# Reading a nanobody interface on a Methanosphaera flavodoxin domain-containing protein

The starting design is a 122-residue nanobody that meets its target, a flavodoxin domain-containing protein from Methanosphaera, with all three CDR loops.

Starting design: QVQLVESGGALVQPGGSLRLSCAASGFTFRISANRWYRQAPGKEREWVAGINVRGNRISYEDSVEGRFTISRDDARNTVYLQMNSLKPEDTAVYYCTKIVLSPDGRGVYTYWGQGTQVTVSS

Target: MNIEIRYYTKSGHTQKLAKAIAEELNITAKTIDKPLEKDVDILFLGSSIYGNSIDPAITKFFNNINVNIGLIVNFSTAGSIESTYEQVKELAQLYNIPISSKEFHCPGEFVGMNTGRPNNNDIENIKKFTHNFI

The two are predicted to dock like this:
């Protein structure tokens, strides 16, 4: 089973989640500028939301995929309760890549809100979540 | 205004064939993909087949693989679903969708047709 982790973050909050997954699986998390070079059974894909639009970096990552992906598993941070899931799901459908209905989202620290998030409990929760797929 | 119109639904005997069409109009040149869905009476809508933006990644729901074929004619802005070896359980309203990416890469939008009825019965 080939499992890969890719993430995009401007603030580092989604990176904390990506590193927790990587630690649990004993693999390396990479940023989305690193292409997928062989077929992937499970891709954990992480991003953050700051507004209503998809970041073009995420769209570019999808456009450059030239391998088969068995399943995308979304994870995200945001200043609000909404995840990136619906945006990533629509992109996955545009590129005809399967995506899990189970996803992980937690708050990320944002000006005066969600101080200290993701915290140690958030890290433990994403590690538990990760075990649903192995 | 954008519009998707399905056609080709009919009453057909088990083992028969139908070809559904989904004609798109009002769309400008954009990166897009297409998917077919169906909804049987009393059931949730389910995905049937998909073709990606480049036309080189095609997939099917397990129960139709080998019997159904999705294809696309970009010159006519039309997507097809060729349905062979039809079974009573294929009876449903079939919907096409078109998924478009905005030119700046910041929006993805899904459009649905009105549906076309397929009935497989003796």
């Amino acid at each position: 089973m080939n499992i890969e982790i890719r993430y995009y973050t401007k603030s580092g909050h989604t990176q904390k989640l990506a590193k927790a997954i990587a630690e649990e699986l004993n693999i390396t998390a990479k940023t989305i500028d690193k292409p997928l070079e062989k077929d992937v059974d499970i891709l954990f894909l992480g991003s953050s939301i700051y507004g209503n639009s998809i970041d073009p970096a995420i769209t570019k990552f999808f456009n450059n995929i030239n391998v088969n992906i068995g399943l995308i598993v979304n994870f995200s941070t945001a200043g609000s309760i909404e995840s990136t899931y619906e945006q990533v799901k629509e992109l996955a459908q545009l590129y005809n890549i399967p995506i899990s209905s189970k996803e992980f989202h937690c708050p990320g620290e944002f000006v005066g809100m969600n101080t200290g998030r993701p915290n140690n409990n958030d890290i433990e929760n994403i590690k538990k979540f990760t075990h649903n797929f192995i | 205004q954008v519009q998707l119109v399905e056609s080709g639904g009919a009453l057909v005997q088990p083992g028969g064939s139908l070809r559904l069409s989904c004609a798109a109009s009002g769309f400008t040149f954009r990166i897009s993909a297409n998917r077919w869905y169906r909804q049987a009476p009393g059931k949730e809508r389910e995905w049937v087949a998909g073709i990606n933006v480049r036309g080189n990644r095609i997939s099917y729901e397990d129960s139709v693989e080998g019997r159904f074929t999705i294809s696309r004619d970009d010159a006519r802005n039309t997507v097809y679903l060729q349905m062979n070896s039809l079974k009573p359980e294929d009876t449903a309203v079939y919907y096409c969708t078109k998924i478009v990416l905005s030119p700046d890469g910041r929006g993805v939008y899904t459009y649905w047709g009105q549906g076309t009825q397929v009935t497989v019965s003796s």

Numbering runs sequentially along each chain, and residues belong to the binder unless marked as the target's. CDR1 and CDR2 gather around a helix end and the adjoining loop, at target Q93, L94, Y95 and N96. CDR3 stretches from that helix across to target I54, P56 and T59. Every structure and every change in binding described here is computed, not measured.

## The target helix and the CDR2 edge

Problem: Does T110->V in CDR3 represent an improvement in predicted binding?

Solution: No, it is a large regression. Threonine hydrogen-bonds to target E90, and valine has a similar shape without the hydroxyl. The variant cannot be placed reliably on the target, so whether that bond explains the drop is uncertain.

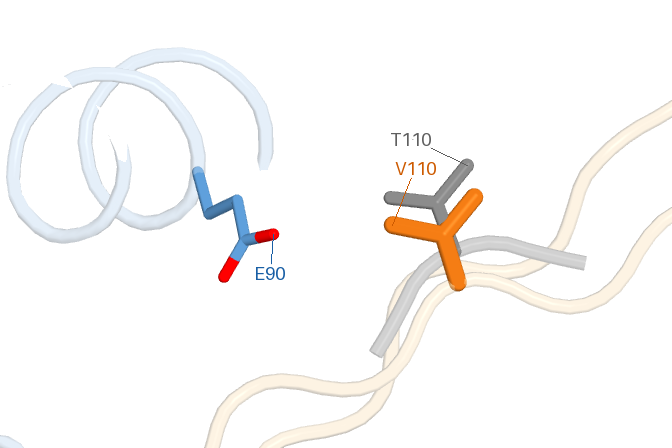
T110->V beside target E90, with the old side chain gray, the new one orange and the target blue. Here and below, any dashes link polar atoms that lie close in one sampled model; a bond that most other predictions lack is treated as absent in the text.

Problem: What's the verdict on A33->V in CDR1?

Solution: Unfavourable, with much weaker predicted binding. Alanine rests against target L94, while the valine variant yields no trustworthy complex. The extra bulk probably does not fit.

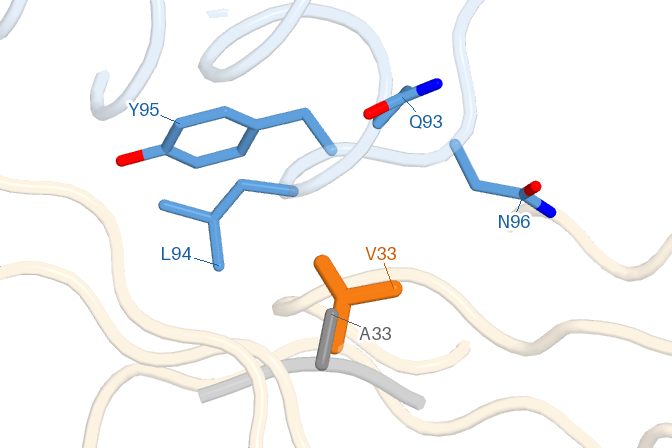
A33->V with target Q93, L94, Y95 and N96.

Problem: Would skipping R54->N in CDR2 mean missing a better binder?

Solution: No, predicted binding declines. Arginine hydrogen-bonds to the backbone of target N63, whereas asparagine, perhaps too short, finds no lasting partner. The bond from T110 to target E90 also disappears.

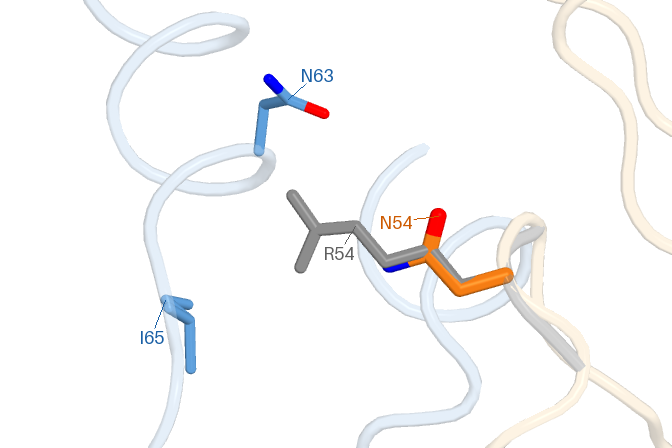
R54->N with target N63 and I65.

## CDR3 and the target loop

Problem: Is R106->Y predicted to strengthen or weaken binding?

Solution: It is predicted to weaken it greatly. R106 pairs its backbone with that of target I54 and lies against target P56. With tyrosine, the modelled arrangement is too uncertain to show why.

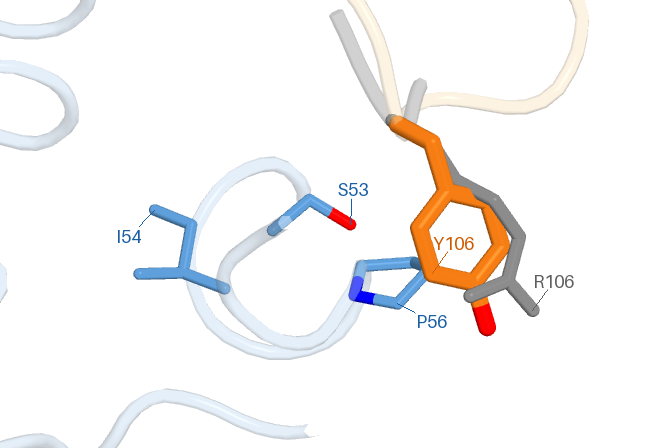
R106->Y with target S53, I54 and P56.

Problem: Is this binder improved by G107->H?

Solution: The prediction says so, and this variant becomes the baseline, the design that subsequent steps build on and are compared with. Glycine has no consistent contact, but histidine settles against target S53, plausibly helping by covering more of the loop. The gain comes despite V108 leaving target I54 and T110 losing its bond to target E90, so that bond appears dispensable.

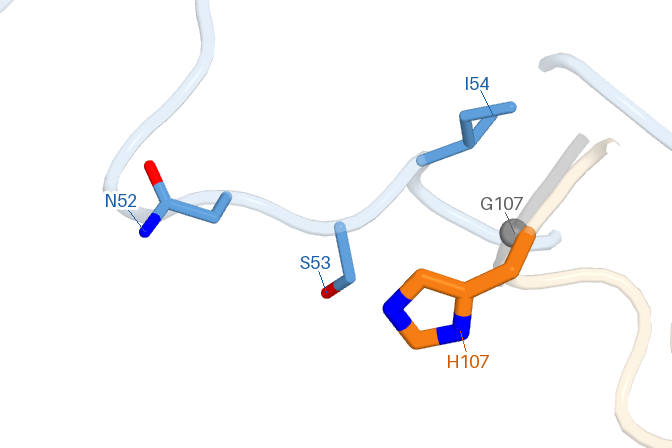
G107->H with target N52, S53 and I54.

## Around target L94 and T59

Problem: Suppose A33->L is introduced. What happens to binding?

Solution: It is expected to weaken sharply. Alanine's contact with target L94 gives way to a complex with no dependable placement. As with valine, crowding is the likely cause, even though both partners are hydrophobic.

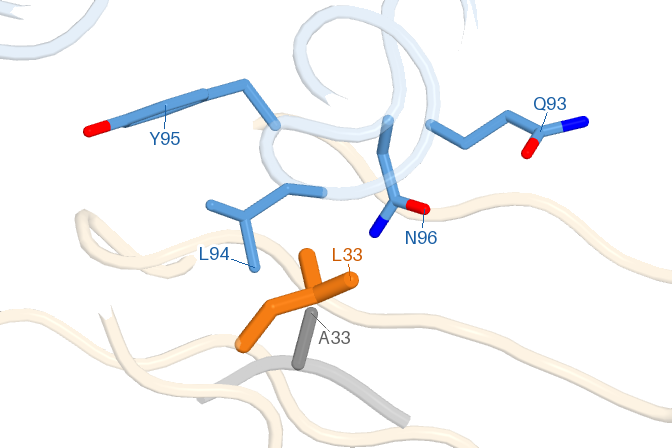
A33->L with target Q93, L94, Y95 and N96.

Problem: Does G105->Q in CDR3 represent an improvement?

Solution: No, predicted binding is about the same, and glycine stays. Both residues hydrogen-bond to target T59 through their own backbone, which may be why adding a side chain matters so little.

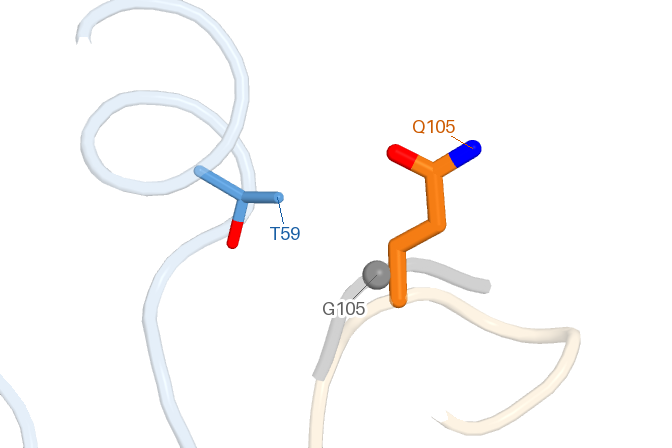
G105->Q with target T59.

## CDR2 at the helix end

Problem: What's the verdict on V53->P?

Solution: Favourable: predicted binding improves, and the mutation joins the baseline. Proline keeps valine's packing against target L94 and Y95, although the backbone hydrogen bond to target L94 is lost, as is one from R54 to the backbone of target I65. Meanwhile I31 meets target L94, R57 meets target I97, and R35 bonds to the backbone of target Q93. Proline has no backbone NH to donate, but its ring may hold the loop in a helpful shape.

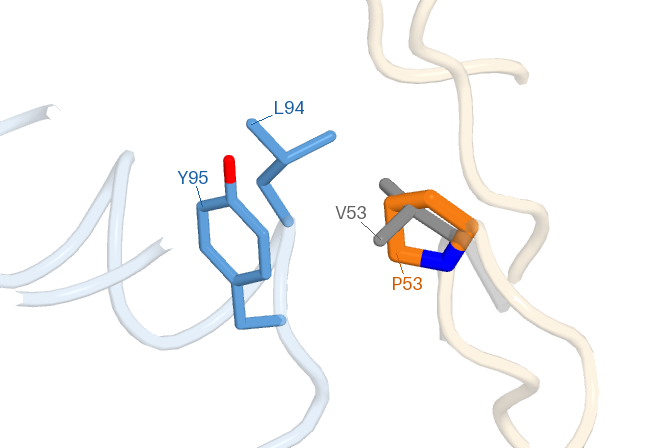
V53->P with target L94 and Y95.

Problem: Would skipping the binder's N52->M mean missing an improvement?

Solution: No, predicted binding falls steeply. Asparagine touches target Y95, and methionine also reaches target N96. R54 and N56 gain contacts along target residues 63 to 65, but I31 leaves target L94, and R35 loses both its packing against target Q93 and its hydrogen bond to target N96. The nonpolar replacement seems to unsettle the polar network nearby.

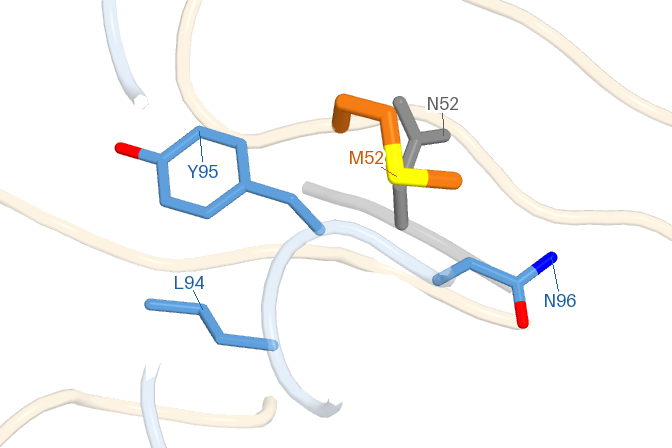
Binder N52->M with target L94, Y95 and N96.

## The surfaces of target P56 and L94

Problem: With H107 and P53 in place, is R106->Y predicted to strengthen or weaken binding?

Solution: It is again predicted to weaken it greatly. Tyrosine still lies against target P56, but the backbone pairing with target I54 is gone. H107 also leaves target S53 and L101 leaves target L94, suggesting that the ring shifts CDR3.

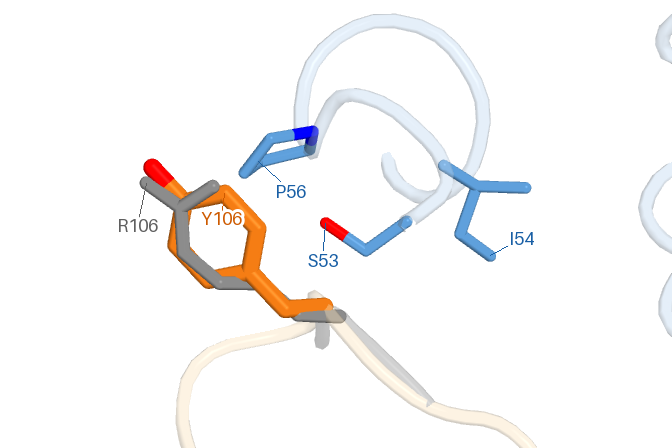
R106->Y with target S53, I54 and P56.

Problem: Is this binder improved by A33->G?

Solution: It appears so in the prediction, and glycine is carried forward. Where alanine presses against target L94, glycine only grazes it. Three other contacts go: I31 with target L94, R57's packing against target N96, and R35's bond to the backbone of target Q93. These losses do not explain the gain, but the valine and leucine results suggest that the helix needs room here.

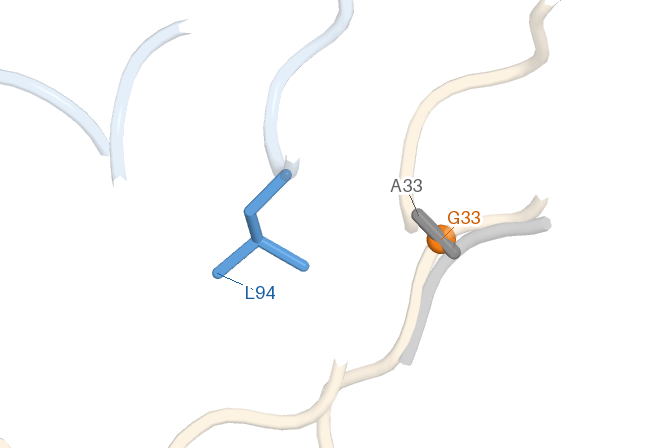
A33->G with target L94.

Problem: Suppose R106->W is introduced. What happens to binding?

Solution: It is expected to weaken. Tryptophan spreads over target S53, I54, D55 and P56, while R57 regains its packing against target N96 and T110 its bond to target E90. Yet, as with tyrosine, the backbone pairing with target I54 and the contact between H107 and target S53 vanish. Broader packing apparently cannot replace them.

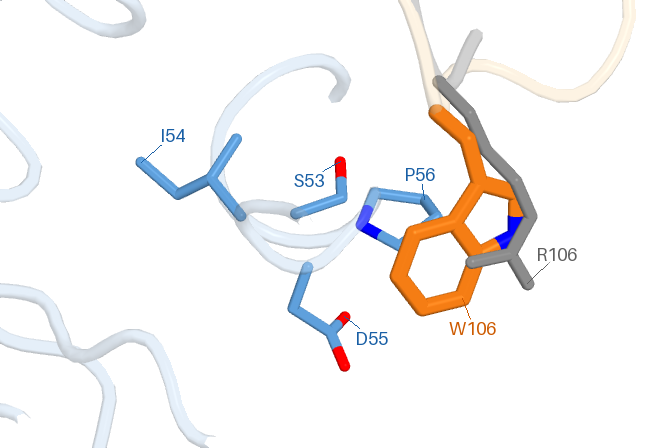
R106->W with target S53, I54, D55 and P56.

## The CDR2 asparagines

Problem: Does N56->D represent an improvement?

Solution: No, predicted binding hardly moves, and asparagine stays. Neither residue holds a contact with the target, so the added negative charge probably faces solvent.

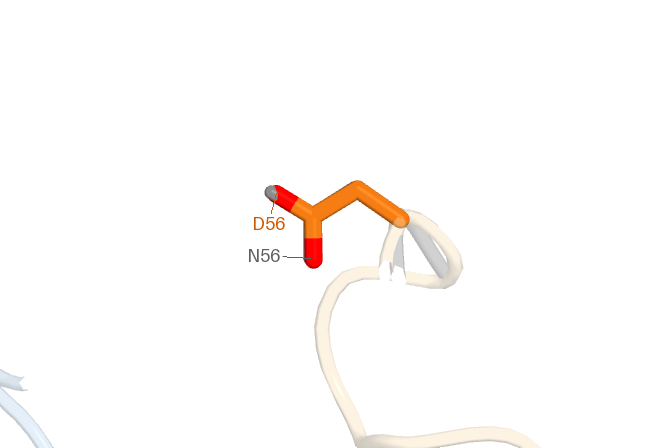
N56->D, with no target residue near enough to draw.

Problem: What's the verdict on the binder's N52->V?

Solution: Unfavourable, with far weaker predicted binding. Valine keeps the contact with target Y95 and adds target N96. However, S59 and the backbone of R57 lose their hydrogen bonds to target N96, and R57 leaves target I97. Both nonpolar replacements cost bonds to target N96, which suggests that asparagine supports its neighbours' geometry.

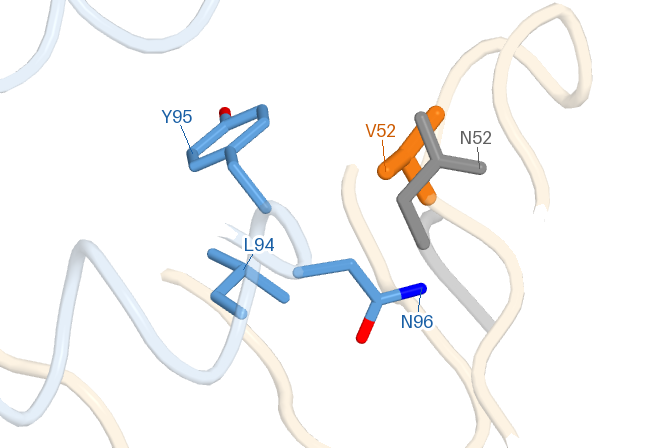
Binder N52->V with target L94, Y95 and N96.

## CDR3 against the helix

Problem: Would skipping I99->M mean missing a better binder?

Solution: No, it is predicted to bind about the same, so isoleucine stays. Both residues cover target Q93 and L94, and the longer methionine also reaches target E90. R35 regains its bond to the backbone of target Q93 while V108 leaves target L91, changes that may cancel out.

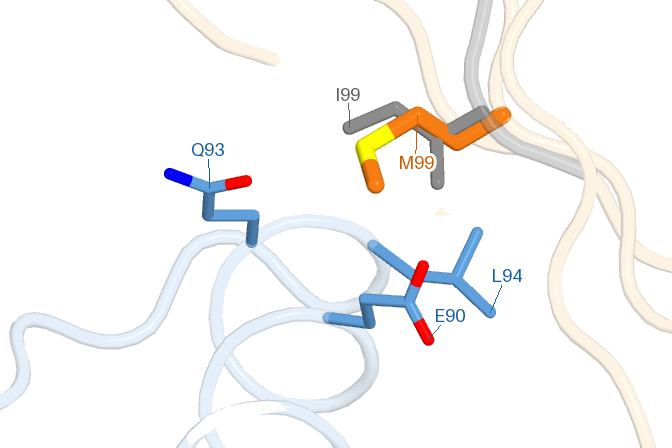
I99->M with target E90, Q93 and L94.

## The whole interface

The highest-ranked variant carries A33->G, V53->P and G107->H, and is predicted to bind far better than the start.

Its sequence: QVQLVESGGALVQPGGSLRLSCAASGFTFRISGNRWYRQAPGKEREWVAGINPRGNRISYEDSVEGRFTISRDDARNTVYLQMNSLKPEDTAVYYCTKIVLSPDGRHVYTYWGQGTQVTVSS

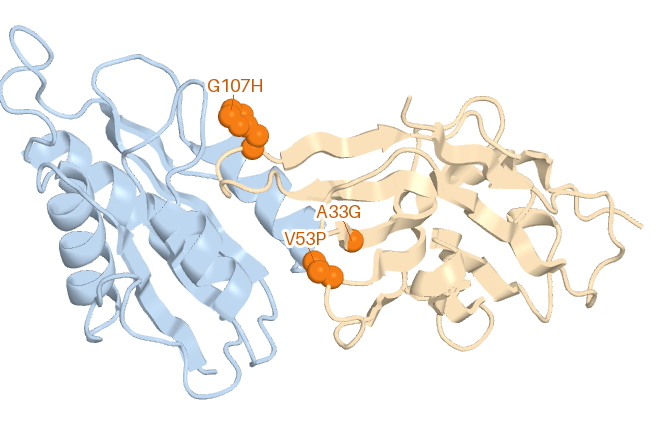
The final complex, with the target pale blue, the binder pale orange and side chains that differ from the start as orange spheres.

At the helix end, the predictions favour hydrogen bonds to target N96 from R35, S59 and the backbones of G50 and R57. Beside them, they favour a small polar asparagine at binder position 52, proline at 53 against target L94 and Y95, and glycine at 33. Hydrophobic side chains at 99 and 108 cover the helix, with isoleucine and methionine about equal at 99.

Across the rest of the site, they favour arginine at 106, its backbone paired with target I54, and histidine at 107 against target S53. L101 and the backbone of G105 hold target T59. Glutamine at 105 and aspartate at 56 are tolerated without benefit.

The predictions argue against larger hydrophobic residues at 33, nonpolar ones at 52, tyrosine or tryptophan at 106, asparagine at 54 and valine at 110. Above all, they favour preserving the hydrogen bonds to target N96 and I54 over adding packing at their expense.